# Nanobody substitutions at the interface with RelE

The target was the addiction module toxin RelE from Planctomycetota.

Target sequence: MAYRVEIDRQALKVMAGLPNKIQRQIAERIDSLADDPFPPDAEQIKGQVDIRRIRSGDYRIAYTIRKNILCVLVLRIGDRKDFYRYFDR

Starting nanobody, numbered sequentially: DVQLQASGGGSVQAGGSLRLSCVASQNILSILLMGWYRQVPGSQRERVALIIAGGTKYAGSVEGRFTISRDNAKNSIYLQMNNLKPEDSAVYYCRALRSGDYWGQGTQVTVSS

All structures and outcomes here came from computer predictions, and none was checked by experiment.

## CDR2 and CDR3

The first mutant combined T56->L in CDR2 with R95->Q in CDR3, and its predicted binding was far weaker than that of the starting design. Binder T56 had no steady contact, whereas R95 formed a salt bridge with target D31, which neutral glutamine cannot reproduce. The mutant could not be placed reliably on RelE. The lost charge was a plausible cause, though the substitutions were not separated.

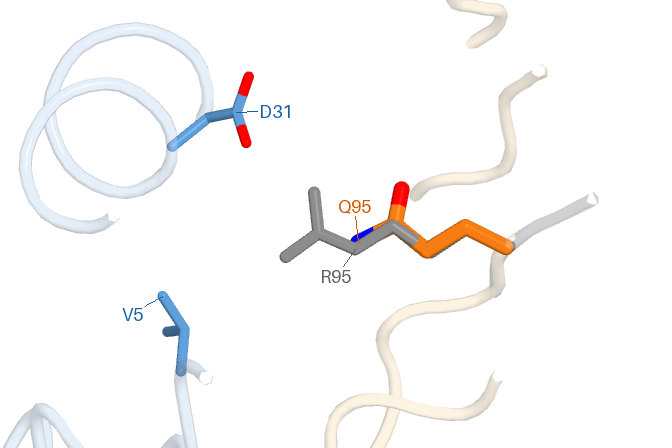
R95->Q laid onto the earlier pose near target V5 and D31, with the old side chain gray, the new one orange and target residues blue. These views use one predicted model apiece and draw its polar contacts as dashes; some don't hold up in repeat predictions, and the text doesn't count them.

G55->P in CDR2 was predicted to be severely damaging. The glycine had only grazed target R24, and with proline no dependable binding pose emerged. So light a contact explained little, but proline may have ruled out a backbone conformation the loop needed.

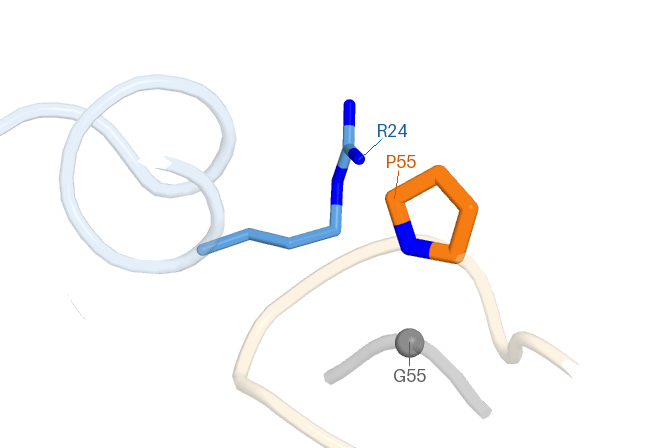
G55->P beside target R24.

Pairing L50->G in CDR2 with G100->N in CDR3 gave a much poorer predicted binder, again with an uncertain pose. Binder L50 had brushed target D31, and G100 had brushed target V5. Removing the leucine might have loosened the nanobody's own packing, but neither substitution could be blamed individually.

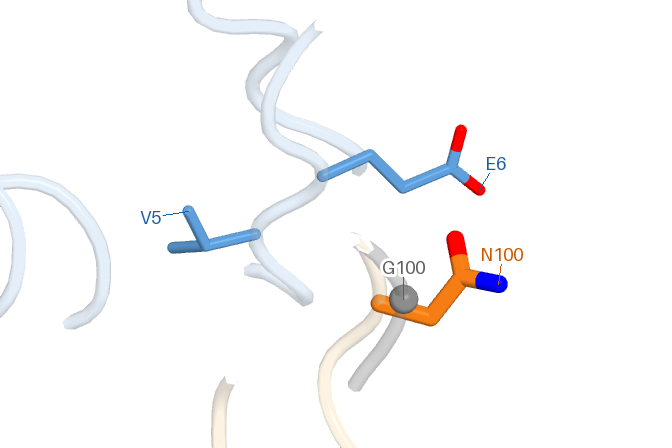
G100->N near target V5 and E6.

With R98->G and G100->R, both in CDR3, predicted affinity was far higher. Position 98 kept only marginal contact with target I7 and L12, while the new R100 formed a salt bridge with E6 on the target's strand. The loop's arginine had in effect moved from beside hydrophobic residues to beside an acid. That probably helped, although G98 may also have contributed. This mutant became the current lead.

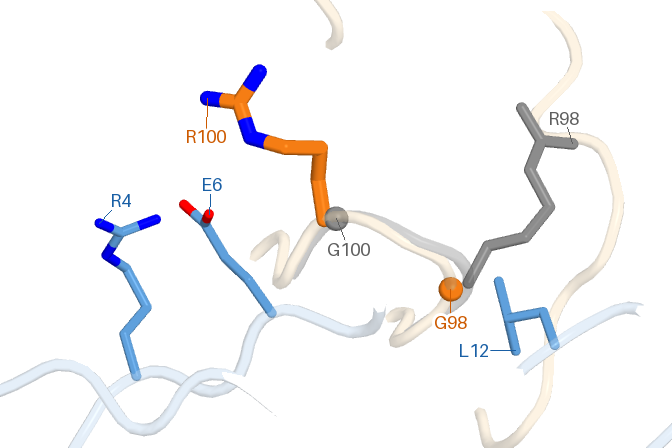
R98->G and G100->R with target R4, E6 and L12.

A53->L in CDR2 together with R100->F in CDR3 was expected to hurt badly. Binder A53 had rested against Q23 and R24 on a target helix, but leucine kept only Q23. F100 still lay against target E6, though without a salt bridge. Binder I52 gained contact with target E28, which apparently did not make up for these losses.

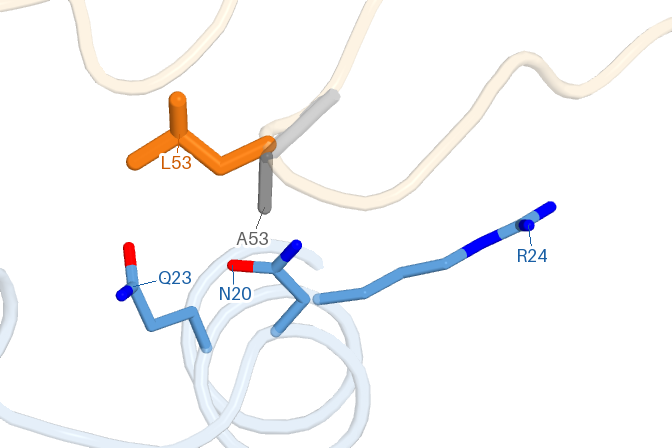
A53->L near target N20, Q23 and R24.

## The hydrophobic patch around target I7

For L97->Y in CDR3, predicted binding was much weaker. The leucine had nestled against V5 and I7 on the target's strand, and the tyrosine mutant had no trustworthy pose. A larger ring with a polar tip presumably fitted this greasy spot poorly.

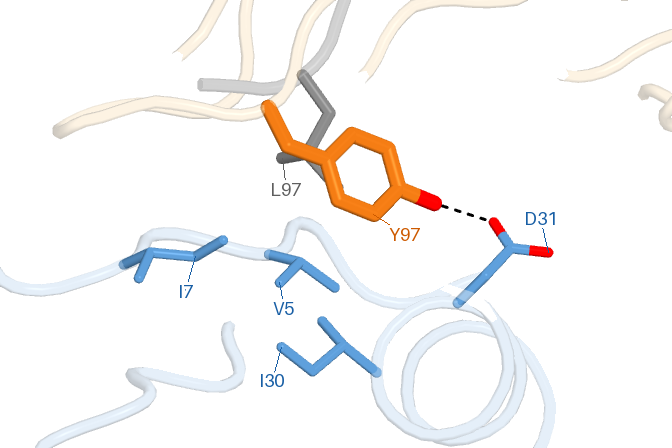
L97->Y among target V5, I7, I30 and D31.

L32->F in CDR1 lowered predicted affinity. Binder L32 had contacted target M15 and A27, and phenylalanine extended this to I7 and L12. However, binder L97 lost its contact with I7, suggesting that the ring gained its reach by crowding a neighbor.

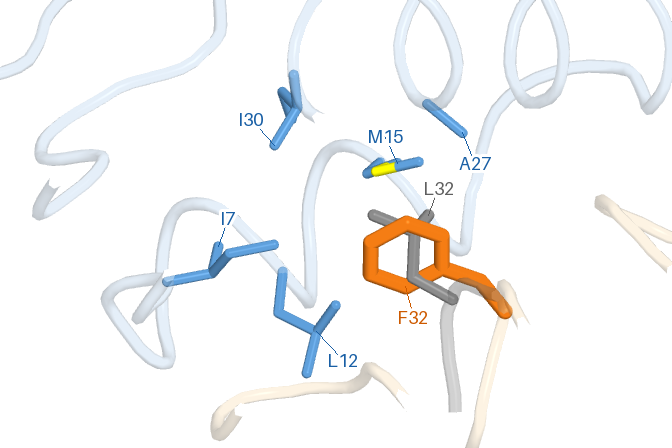
L32->F among target I7, L12, M15, A27 and I30.

L32->I, at the same position, was predicted to be advantageous. Isoleucine kept target M15 and A27 and added I7 without costing binder L97 its contact. Since it is the same size as leucine, shape probably made the difference. This mutant took over as the current lead.

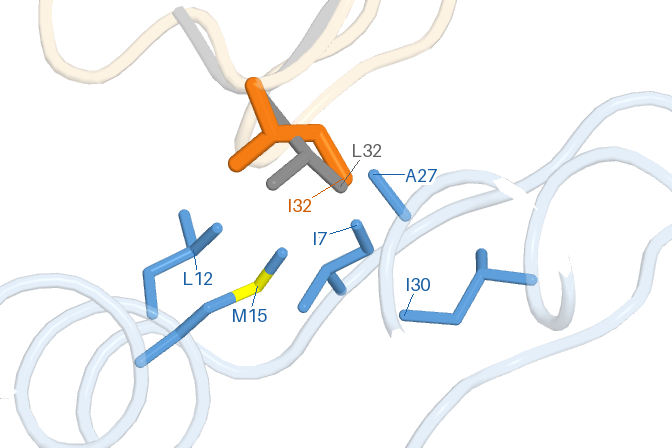
L32->I among target I7, L12, M15, A27 and I30.

## The helix from target N20 to D35

Combining A53->Y and K57->A in CDR2 produced a poorer predicted binder with a different pose. In the current lead, A53 lay against target N20 and R24, and K57 formed a salt bridge with target E28. In the mutant, Y53 sat against target V5, I7 and I30 and hydrogen bonded to D31 and the backbone of A27, while A57 merely skimmed L12 and A16. The tyrosine's contacts therefore belonged to another binding arrangement. Its bulk, the lost salt bridge or both could have caused the shift.

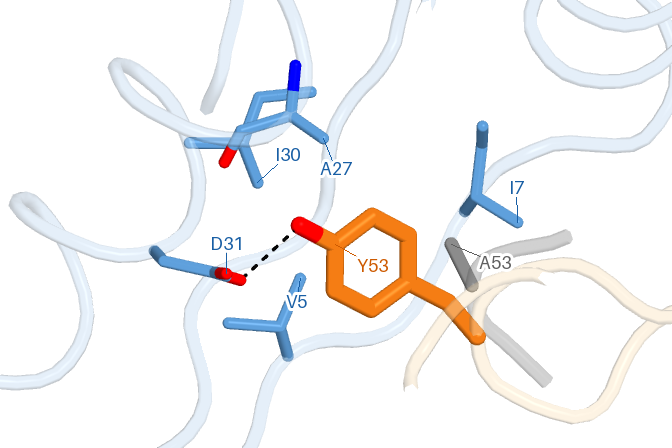
A53->Y with target V5, I7, A27, I30 and D31, the old binder laid onto the new pose.

R95->Y in CDR3 was predicted to be highly damaging, and the mutant's placement on the target was uncertain. Tyrosine can donate a hydrogen bond but cannot replace the salt bridge with target D31. As a lone substitution, this was direct evidence that R95 mattered, although the ring's shape may have added to the penalty.

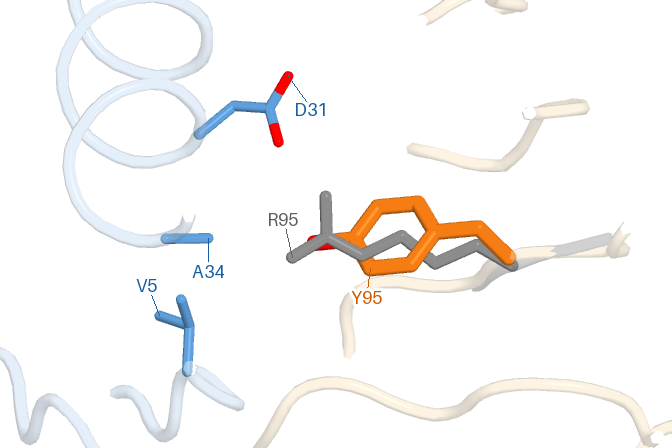
R95->Y laid onto the earlier pose near target V5, D31 and A34.

## The target's strand edge

D101->E in CDR3 was predicted to be tolerated, with essentially no change, and was not carried forward. Like aspartate, glutamate lay against target R4 and hydrogen bonded to the backbone of V5, although a hydrogen bond from the binder's backbone to R4 disappeared. Either acid seemed able to serve here.

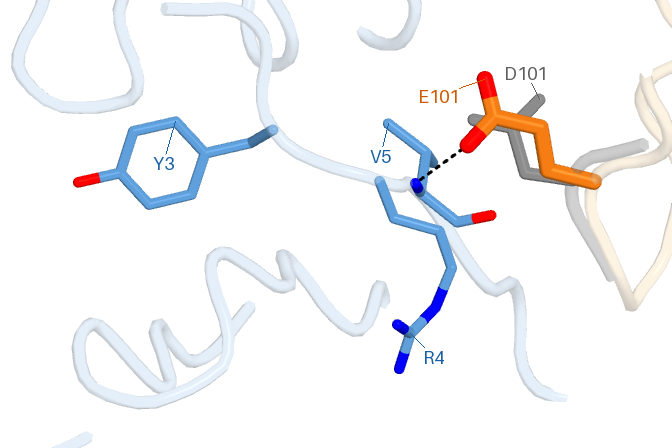
D101->E beside target Y3, R4 and V5.

## CDR2 and target R24

T56->P in CDR2 strengthened predicted binding. Threonine had made no steady contact, and proline itself only grazed target R24. The gains appeared elsewhere: the backbone of binder G55 hydrogen bonded to R24, binder I32 reached target I30, and binder R100 settled against target E6. Proline restricts the backbone, so it may have held CDR2 in a shape that seated the whole nanobody better. This mutant became the current lead.

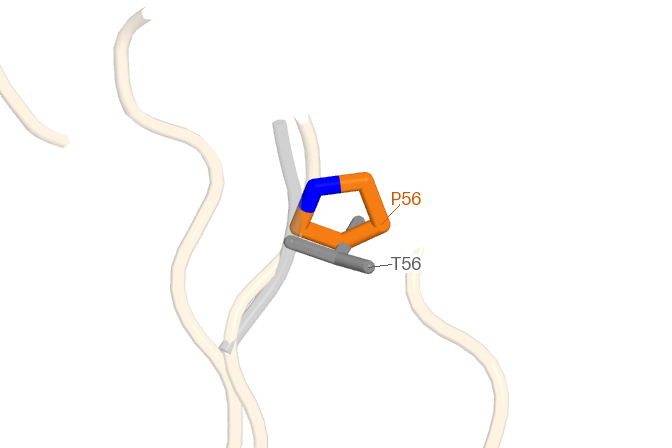
T56->P, with no target residue close enough to be drawn.

A53->V in CDR2 left predicted affinity about the same and was not kept. Valine preserved alanine's contacts with target N20, Q23 and R24, including the hydrogen bond from its backbone to R24. Binder R100 lost some packing against target E6. There appeared to be room for a slightly larger side chain, but no benefit from it.

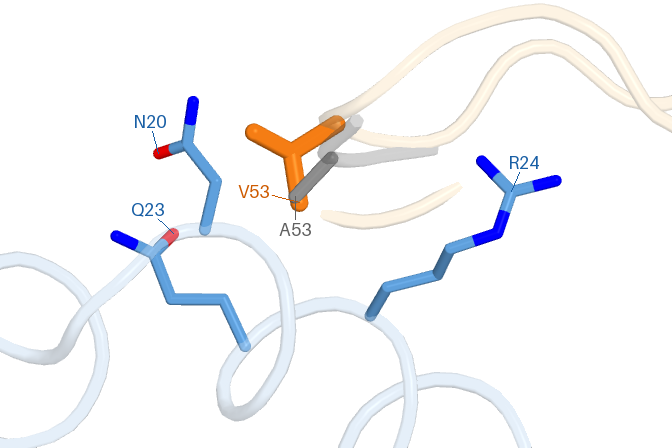
A53->V against target N20, Q23 and R24.

I52->S in CDR2 was expected to hurt. Isoleucine had leaned on target R24 and E28, charged residues whose carbon stems offer nonpolar surface, whereas the small serine hardly reached R24. Binder A53 lost its packing against R24, and both A53 and G55 lost their backbone hydrogen bonds to it. I52 thus seemed to hold the arginine where the loop could grip it.

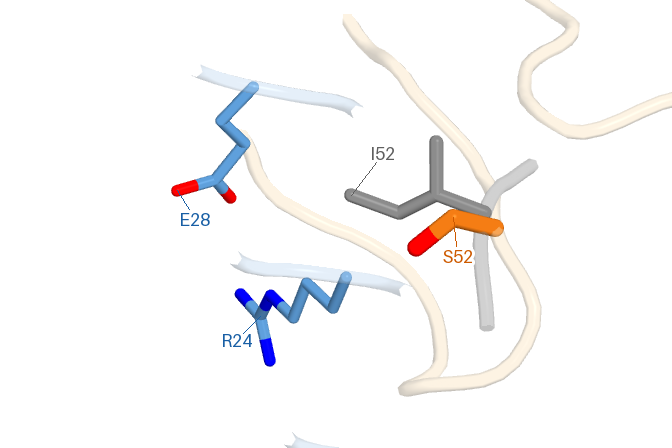
I52->S next to target R24 and E28.

## CDR1 and the surroundings of target D31

The mutant carrying L33->G in CDR1 and R95->A in CDR3 was a far poorer predicted binder, with no reliable pose. Both original residues had engaged target D31, L33 through close contact and R95 through its salt bridge. Both side chains were stripped away at once, so the importance of L33 alone remained unknown.

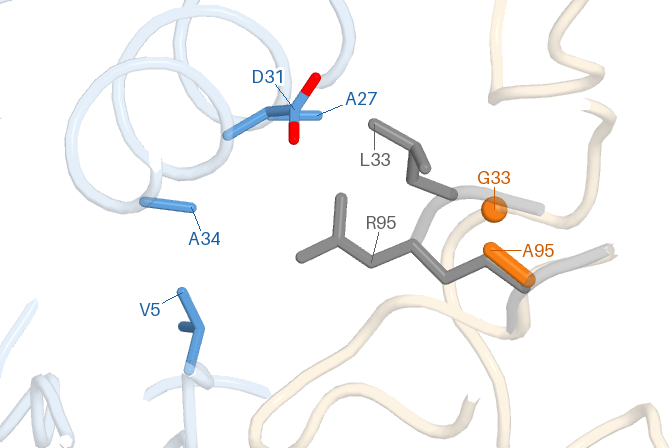
L33->G and R95->A laid onto the earlier pose near target V5, A27, D31 and A34.

Predicted binding was practically unchanged by S30->N in CDR1. Serine and asparagine both just brushed target L12, as suited a peripheral position. A new contact between binder W103 and target M1 brought no evident advantage, and the current lead kept S30.

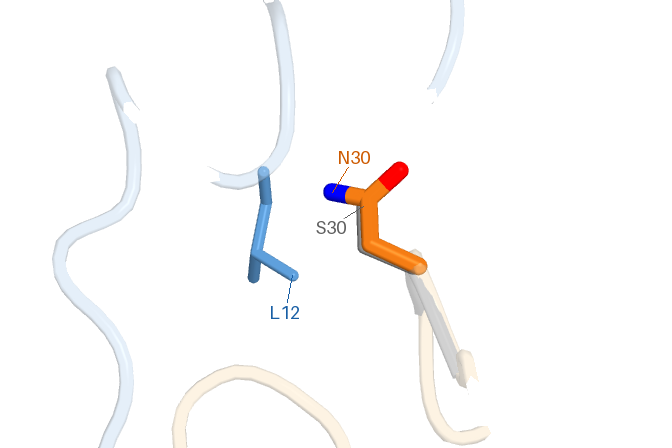
S30->N near target L12.

## The CDR2 backbone

G55->D in CDR2 with R95->H in CDR3 made predicted affinity much lower and left the pose unresolved. The backbone of G55 had hydrogen bonded to target R24. Aspartate might seem a natural partner for that arginine, but it cannot adopt every conformation open to glycine. Histidine, shorter than arginine and mostly neutral, was also an unlikely partner for a salt bridge with target D31. Either substitution could have been responsible.

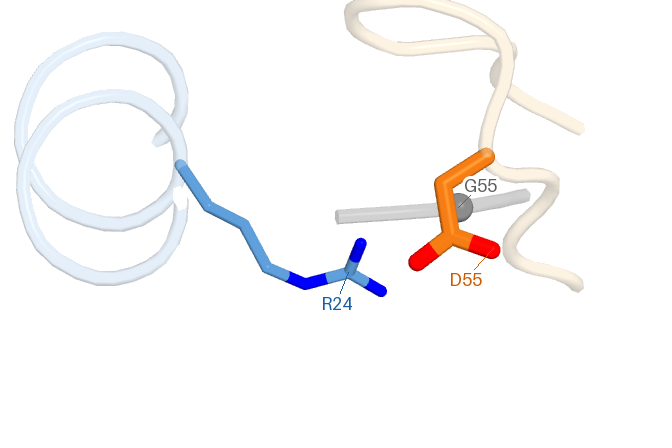
G55->D laid onto the earlier pose beside target R24.

P56->I in CDR2 gave weaker predicted binding. Proline's faint contact with target R24 vanished, and isoleucine made no steady contact of its own. Binder G55 lost its hydrogen bond to R24, I32 lost target I30, and A53 lost target N20. This undid much of what had arrived with proline, supporting the idea that it acted through loop shape.

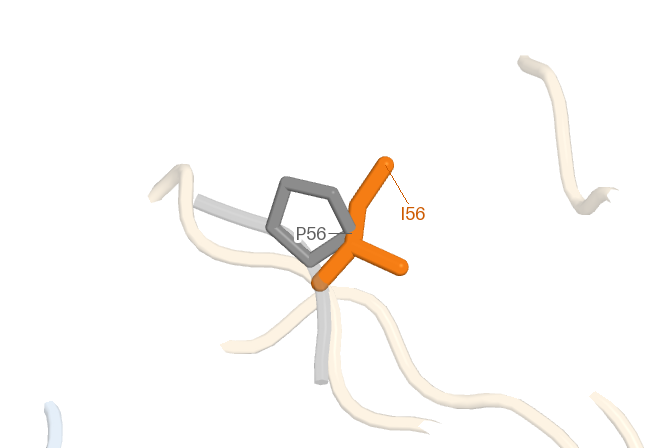
P56->I, with no target residue near enough to be shown.

## What RelE wants from a binder

The best design overall carried L32->I, T56->P, R98->G and G100->R. It was a far better predicted binder than the starting nanobody, and its interface was modelled with confidence.

Final sequence: DVQLQASGGGSVQAGGSLRLSCVASQNILSIILMGWYRQVPGSQRERVALIIAGGPKYAGSVEGRFTISRDNAKNSIYLQMNNLKPEDSAVYYCRALGSRDYWGQGTQVTVSS

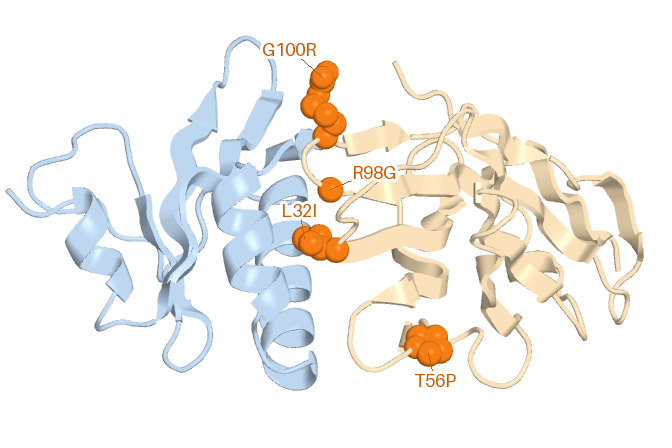
The whole final complex, with the target pale blue, the binder pale orange and the side chains that differ from the start as orange spheres.

The predictions favored positive charges facing the target's acids. Target D31 was central, pairing with binder R95 and framework R47, which also reached D35, while binder L33 and Y37 added contacts to D31. Every mutant lacking R95 fared far worse. Binder R100 paired with target E6 despite the nearby positive charge of target R4, and binder K57 paired with E28, though neither was changed on its own.

On the hydrophobic patch of target V5, I7, M15, A27 and I30, the predictions favored aliphatic side chains, namely isoleucine at binder position 32 and leucine at 97. Along the strand, binder S99 hydrogen bonded to the backbone of I7, and either acid worked at position 101. Around target R24, the preferred CDR2 had hydrophobic I52, a small residue at 53, glycine at 55 and proline at 56.

The predictions argued against replacing R95, putting aromatic rings at 32 or 97, shrinking I52 to serine, and placing proline at 55 rather than 56.